# Substitutions in a minibinder against a Paracoccus solute binding protein

The target was the transferrin-binding protein-like solute binding protein of Paracoccus liaowanqingii: MLTHTSSLSAIASVVALLTACTDTGVEKNFSRSEEYTRLMSEADFTETSNLSDLSGMATYQGVAKADFGSFSGTADARITADFSEDKLSGSMTNWVDDDPLNYDLNGKVELSNGSIDPHAGTFATDMFGNIERSPVGMVDPANPPVAVWIAGNAEGSFHNSLDGDHASHVVGVMEGETSDAGGVISGDFVAAR

The starting design was a 63-residue minibinder: MLSSEELIRRARERIERRLREEGSDDEIILARYLRQSRVVAVFLRPKDSSGDPVIVDVPEDDL

This is the structural model for those sequences.
């Protein structure tokens, strides 16, 4: 009496194939939306952290999202703070298009030459990036890949968690221009340690 | 103190003059003031190229 077991196995195989046909980018965007919401819910945004007594290096990880004008996407965010030197850098990598079934994103956005104001609990950085947007599938001359170069700035702040963990979260906004005519970038990120 | 828009305009003019003097077909595809570095970053690429640009930093103090 195992005929139902065979049918269940076949159904599971078909579901696995259909799941494999759905873009991992769709699942990535969903999980990043959940992570963004969670990280934003953990931080105490009523004031910034005082960083004056901190020293050494800290790495914060989280999520970025940005609008490049003609397209938008999400990324992994990594922020490195040096509280001894009051310096900050970061990167936004593993970009996924908001329409991931139709487009791939490749490249990164970097935060460089950043400085920390330890009493204010704030920071400012330069921003550079390059993102290439390619249609998923075979090359179509009527729909070629587009490369967008980015230059601008990021600014933000450090926050304690609602549980009282000191400078556990960092948030920032990104703004600048792109190599597209009249193109602008706007975005934000949240990360925690 | 000059605005970032004025700094960008002056930097573009300086680079465009250099390109003309050199007979270069390069064009500016992006120019942006970077507050932390205090430079205008000017991205140059040959006309009709799809390759990576060359970035020229024009110090604010030169403008």
């Amino acid at each position: 009496m195992l005929t139902h077991t065979s049918s269940l196995s076949a159904i599971a195989s078909v579901v696995a194939l259909l799941t494999a046909c759905t873009d991992t980018g769709v699942e990535k965007n969903f999980s990043r939306s959940e992570e963004y919401t969670r990280l934003m819910s953990e931080a105490d945004f009523t004031e910034t952290s005082n960083l004056s007594d901190l020293s050494g290096m800290a790495t914060y990880q989280g999520v970025a999202k940005a609008d490049f004008g003609s397209f938008s996407g999400t990324a992994d965010a990594r922020i490195t703070a040096d509280f001894s030197e009051d310096k900050l850098s970061g990167s936004m990598t593993n970009w996924v298009d908001d329409d991931p079934l139709n487009y791939d994103l490749n490249g990164k956005v970097e935060l460089s030459n950043g400085s920390i104001d330890p009493h204010a609990g704030t920071f400012a950085t330069d921003m550079f990036g390059n993102i290439e947007r390619s249609p998923v599938g075979m090359v179509d001359p009527a729909n070629p890949p587009v490369a967008v170069w980015i230059a601008g700035n990021a600014e933000g702040s450090f926050h304690n968690s609602l549980d009282g963990d000191h400078a556990s979260h960092v948030v920032g906004v990104m703004e600048g221009e792109t190599s597209d005519a009249g193109g602008v970038i706007s975005g934000d990120f949240v990360a925690a340690r | 103190m000059l605005s970032s828009e004025e700094l960008i305009r002056r930097a573009r003019e300086r680079i465009e003059r250099r390109l003309r003097e050199e007979g270069s077909d390069d064009e500016i595809i992006l120019a942006r003031y970077l507050r932390q570095s205090r430079v205008v970053a000017v991205f140059l690429r040959p006309k009709d190229s799809s390759g990576d640009p060359v970035i020229v930093d024009v110090p604010e103090d030169d403008l």

The site lay mostly on target β-strands. On the binder's first strand, Leu30 rested against target residues Trp149 to Ala151 and Glu177 to Ser179, with Arg32 and Leu34 further along. The following loop, Arg35 to Ser37, made backbone hydrogen bonds to the target's Asp126. Phe43, on the binder's second strand, met the target's Phe128, Trp149 and Ala151. Throughout, residues numbered above 100 belong to the target and the rest to the binder.

Nothing was measured; all structures and outcomes were computed predictions.

## L30Q + R35Q

The substitutions L30Q + R35Q were made to the starting design, the initial reference, and the predicted outcome was a steep decline in binding. No reliable pose emerged. Glutamine may have been too polar to replace Leu30 beside the target's Trp149, and it lacked the charge that had paired Arg35 with Glu155.

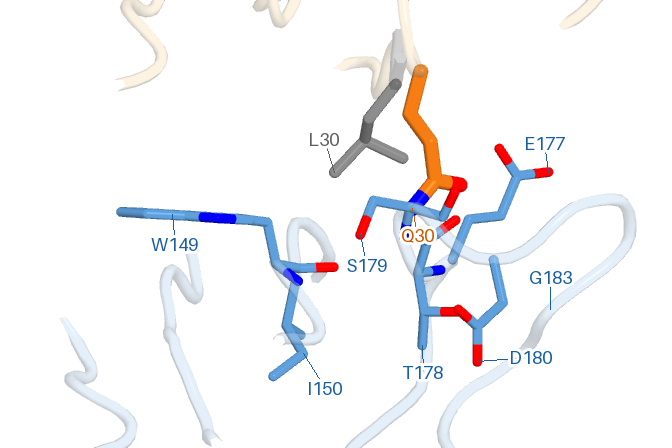
L30Q, laid onto the earlier pose, with the old side chain gray, the new one orange and target residues including Trp149, Ile150 and Glu177 blue. In every panel, a dashed line is a polar contact in that particular model; the text goes by what most predictions agree on, which may be fewer bonds.

## L30F + S37H

The binder was changed by L30F + S37H, and severe impairment of modelled binding followed. Its placement became uncertain. Either ring could have been too bulky, one for the Leu30 site and the other where Ser37 had hydrogen-bonded to the target's Asn113 and Asp126.

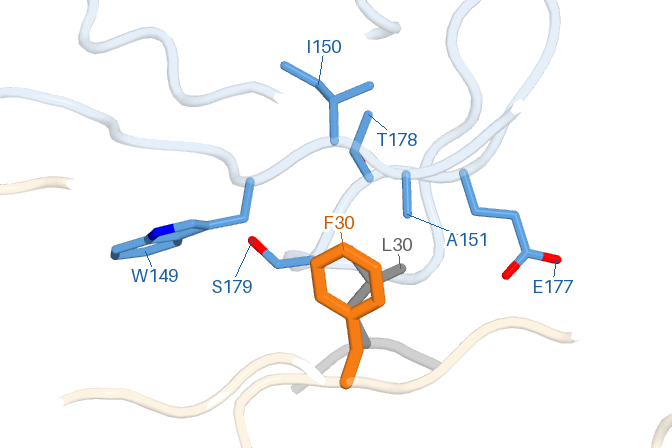
L30F beside target residues Trp149 to Ala151 and Glu177 to Ser179.

## Q36Y + D52M

Modelling suggested that Q36Y + D52M greatly loosened binding relative to the reference. Gln36 had fitted against the target's Asn113 and Ala124 to Asp126 while hydrogen-bonding to Ser115, an arrangement a rigid ring might not reproduce. Asp52 had touched Trp149. The new contacts could not be established.

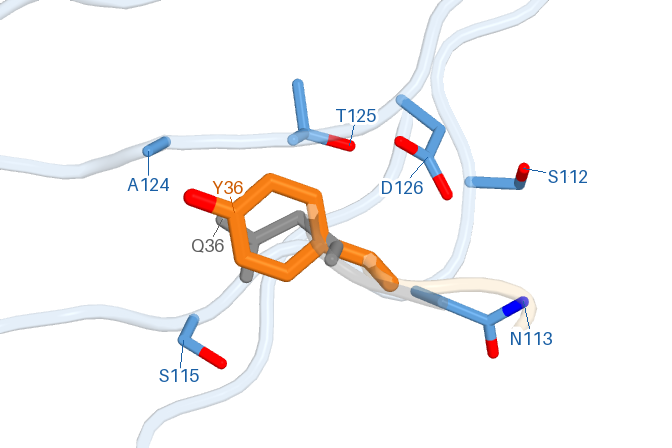
Q36Y near target residues Asn113, Ser115 and Asp126.

## R32F + L34A

With R32F + L34A, the predicted outcome was a large improvement in binding. Phe32 covered the same target residues as the arginine had: Ala151, Gly152, Gly176 and Glu177. Glycines leave the face of a sheet exposed, which plausibly suited a flat ring better than a flexible, charged chain. Ala34 kept the leucine's contact with Asp126 but lost that with Gly152. Neither substitution was tested alone, and both passed into the new reference.

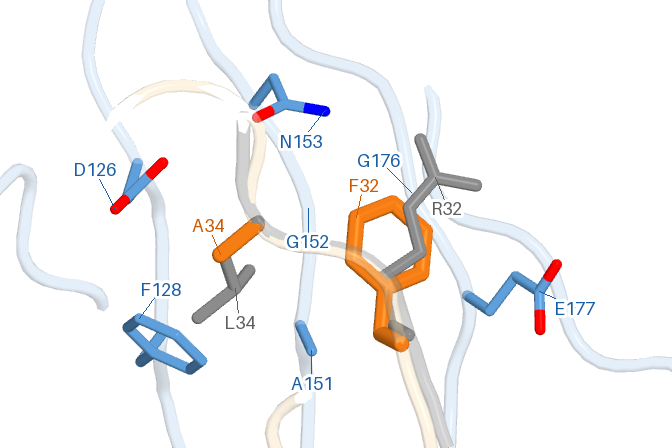
R32F + L34A with target residues Asp126, Ala151, Gly152, Gly176 and Glu177.

## D52L + P53V

Changing the binder by D52L + P53V had essentially no net effect on predicted binding. Val53 preserved the proline's contact with the target's Trp149, whereas Leu52 found no lasting partner, and Phe32 lost touch with Gly176. The variant was not carried forward.

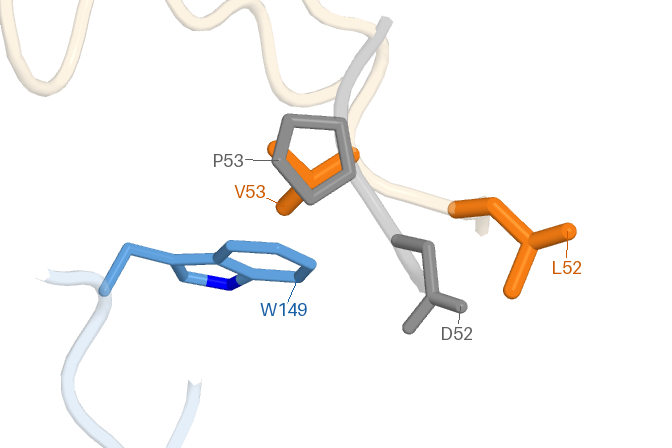
D52L + P53V beside the target's Trp149.

## Y33Q + Q36Y

The model indicated that Y33Q + Q36Y left binding far weaker than in the reference, with no dependable pose. Tyr33 had only grazed the target's Asn153, so loss of the Gln36 side-chain contacts seemed the likelier cause, although it was not isolated.

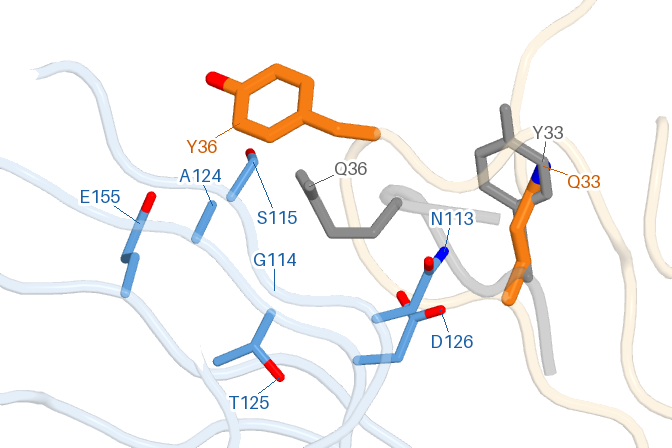
Y33Q + Q36Y, laid onto the earlier pose, near target residues Asn113, Ser115, Asp126 and Glu155.

## L30M + Y33R + A34V

The substitutions L30M + Y33R + A34V were introduced, and computed binding declined sharply. The complex was poorly defined. Flexible methionine may have filled the Leu30 site less well, and branched valine may have crowded the target's Asp126; the part played by Arg33 was unclear.

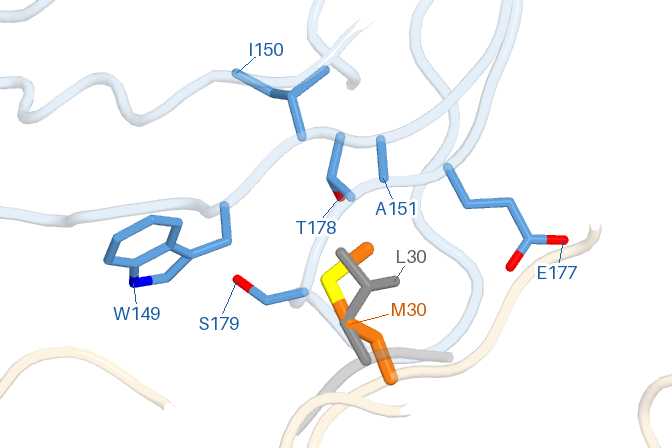
L30M among target residues Trp149 to Ala151 and Glu177 to Ser179.

## I29T + A34R + F43H

The binder received I29T + A34R + F43H, and heavy impairment of predicted binding followed. It could not be placed with confidence. Ile29 had been peripheral, but arginine demanded much more room than Ala34, and histidine brought polarity where Phe43 had met the target's hydrophobic Phe128, Trp149 and Ala151.

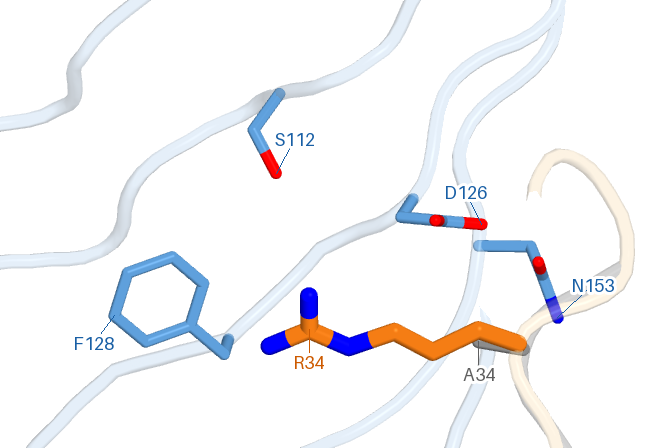
A34R near target residues Asp126, Phe128 and Asn153.

## F32Y + Y33S + Q36G

Against the reference, F32Y + Y33S + Q36G was modelled to loosen binding greatly, leaving the pose unresolved. Glycine removed the side chain that had reached the target's Ser115 and probably made the loop more mobile. Any cost of the Tyr32 hydroxyl or the smaller Ser33 could not be separated from this.

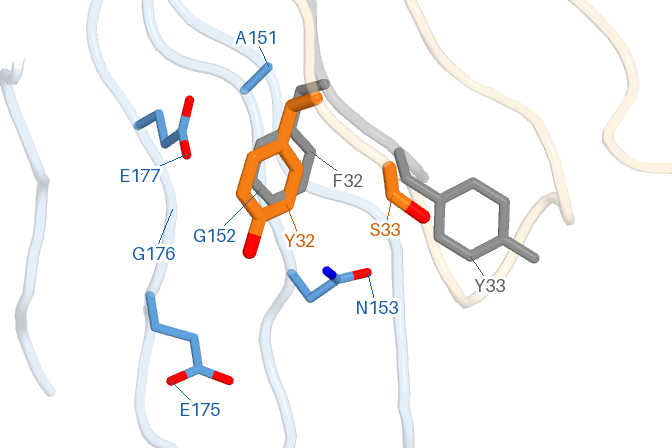
F32Y + Y33S with target residues Ala151 to Asn153 and Glu175 to Glu177.

## A31F + Q36E + P53F

For A31F + Q36E + P53F, the expected outcome was a large decline in binding, and no trustworthy complex was obtained. Glu36 would have put a negative charge beside the target's Asp126. The phenylalanines also added bulk where Ala31 had brushed Glu177 and Pro53 had met Trp149.

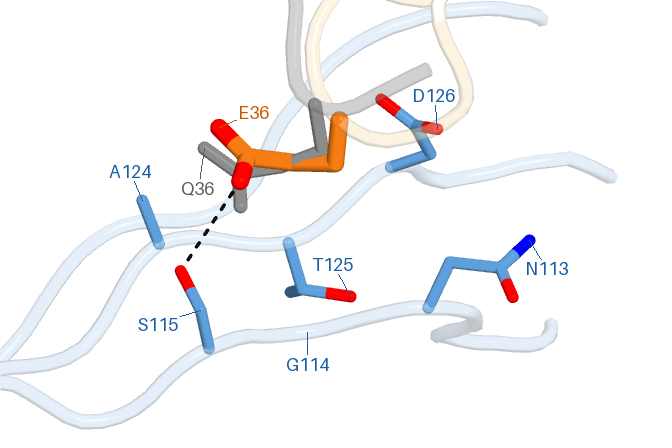
Q36E beside target residues Asn113, Ser115 and Asp126.

## A34R + R35K

The binder was altered by A34R + R35K, and modelled binding was badly impaired, with no settled pose. In the reference, Ala34 had touched the target's Asp126, and Arg35 had paired with Glu175. Lysine conserved the charge, so suspicion fell on the bulk of Arg34, despite its acidic neighbour on the target.

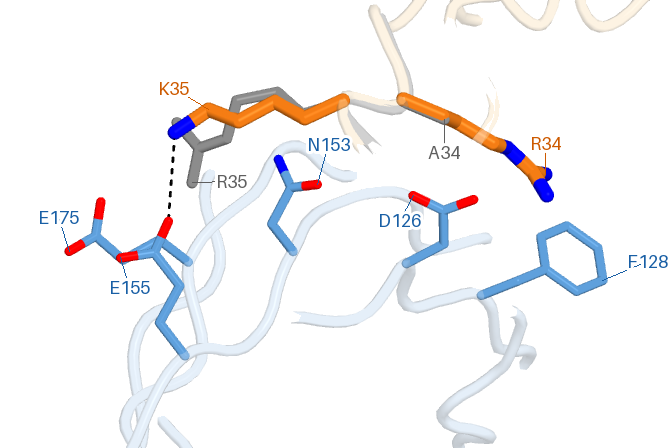
A34R + R35K with target residues Asp126, Phe128, Glu155 and Glu175.

## R35K + D48G + S50T

The modelled complex suggested that R35K + D48G + S50T tightened binding. Lys35 kept the backbone hydrogen bond to the target's Asp126, lost the one to Asn153, and formed a salt bridge with Glu155 in place of Glu175. Thr50, a methyl group larger than serine, gained a contact with the target's Val146, while position 48 still had no steady partner.

The added packing may have helped, though no substitution was isolated. All three entered the reference, in which Ala34 now lay against Phe128. The tolerance of Lys35 also pointed to Arg34 as the liability in the preceding variant.

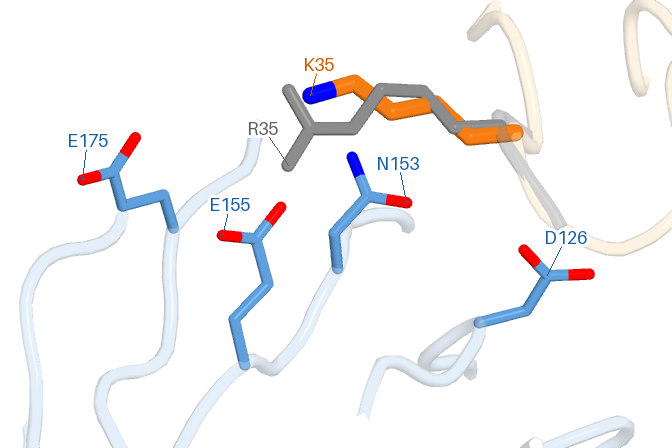
R35K near target residues Asp126, Asn153, Glu155 and Glu175.

## L30I + A41P + F43Y

When L30I + A41P + F43Y was introduced, predicted binding fell steeply and the pose became unreliable. Ala41 had touched the target's Phe128, and proline, lacking a backbone NH, could have disrupted the binder's second strand. Altered branching at position 30 and a hydroxyl at 43 may also have spoiled packing around Trp149.

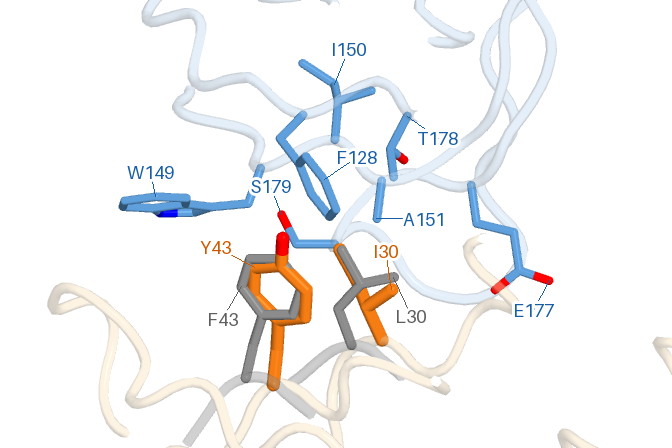
L30I + F43Y with target residues Phe128, Trp149, Ala151 and Glu177.

## F43M + D52S

The change F43M + D52S was followed by strong impairment of computed binding. Met43 reached the target's Trp149 but no longer Phe128 or Ala151, while Ser52 still touched Trp149. Elsewhere, Leu30 lost Trp149 and Ser179, and Gln36 lost a hydrogen bond to the Asn113 backbone. The Phe43 ring may therefore have braced the wider interface.

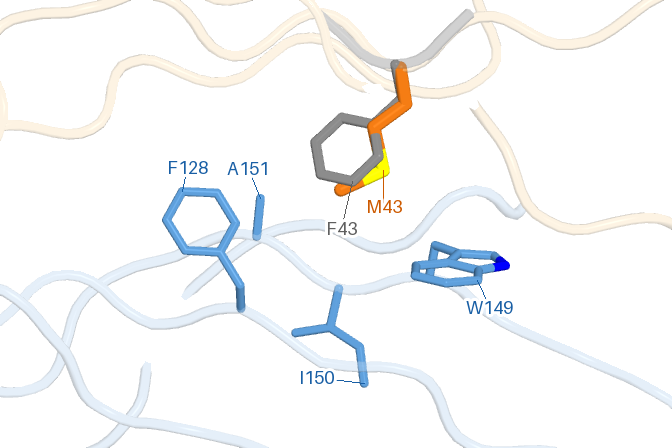
F43M beside target residues Phe128 and Trp149 to Ala151.

## K35R + D52N

Modelling suggested that K35R + D52N left binding about the same. Arg35 regained the backbone hydrogen bond to the target's Asn153 and exchanged Glu155 for Glu175, while Asn52 met Trp149 as aspartate had. Either basic residue appeared to serve at position 35. The reference was retained.

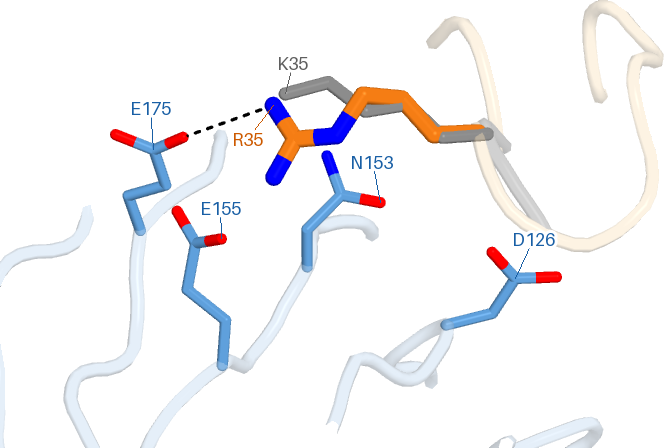
K35R near target residues Asp126, Asn153, Glu155 and Glu175.

## F32L + A34I + T50I

With F32L + A34I + T50I, the predicted outcome was a large decline in binding, without a well-defined complex. Leucine gave up the flat ring over the target's glycines, and the isoleucines may have been too large where Ala34 had met Phe128 and Thr50 had met Val146.

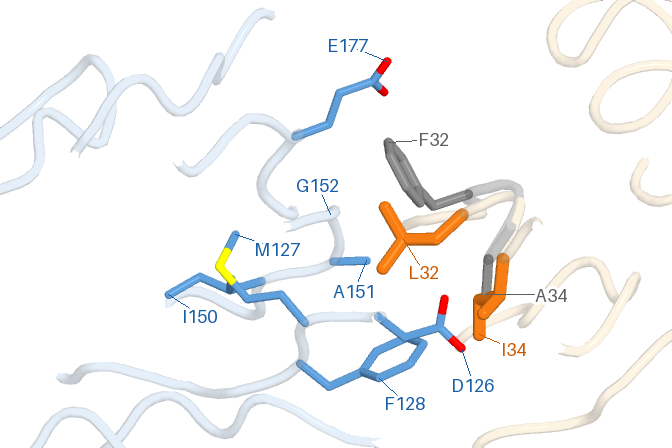
F32L + A34I, laid onto the earlier pose, with target residues Asp126, Phe128, Ala151 and Gly152.

## L30I + F32Y + F43W

The binder was changed by L30I + F32Y + F43W, and severe impairment of modelled binding followed. No convincing pose was found. Each substitution was chemically conservative, but all three original side chains had converged on the target's Ala151, where there may have been little room for new shapes.

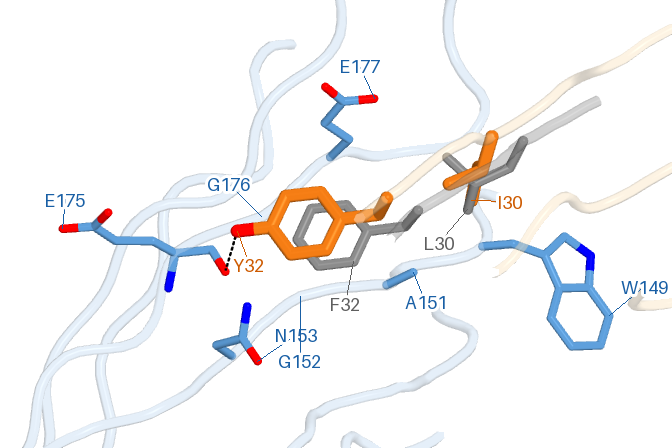
L30I + F32Y with target residues Trp149, Ala151, Gly152 and Glu177.

## The resulting design and the site's preferences

The best design carried R32F + L34A + R35K + D48G + S50T. Its interface was confidently modelled, and it was predicted to bind far better than the starting design.

Its sequence was: MLSSEELIRRARERIERRLREEGSDDEIILAFYAKQSRVVAVFLRPKGSTGDPVIVDVPEDDL

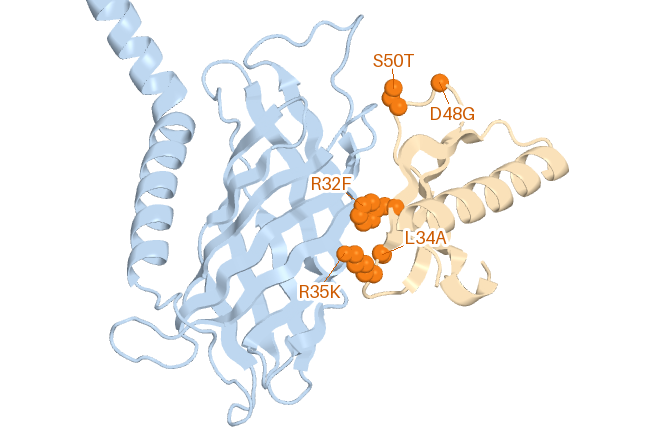
The whole final complex, with the target pale blue, the binder pale orange and side chains that differ from the start as orange spheres.

The predictions favored a closely fitted hydrophobic group on the binder's strands: Leu30 beside the target's Trp149, Phe32 over Gly152 and Gly176, Phe43 spanning Phe128 and Trp149, and a small Ala34. In the adjoining loop they favored lysine or arginine at 35, within reach of a target glutamate, with Gln36 and Ser37 supplying hydrogen bonds around Asn113, Ser115 and Asp126. Thr50 against Val146 was a possible asset, and positions 52 and 53 tolerated some change.

Because substitutions always came in groups, the liabilities remained inferences. The predictions disfavored variants that enlarged position 34, replaced Gln36 or Ser37, put proline in the second strand, or altered the shape or polarity of Leu30, Phe32 or Phe43.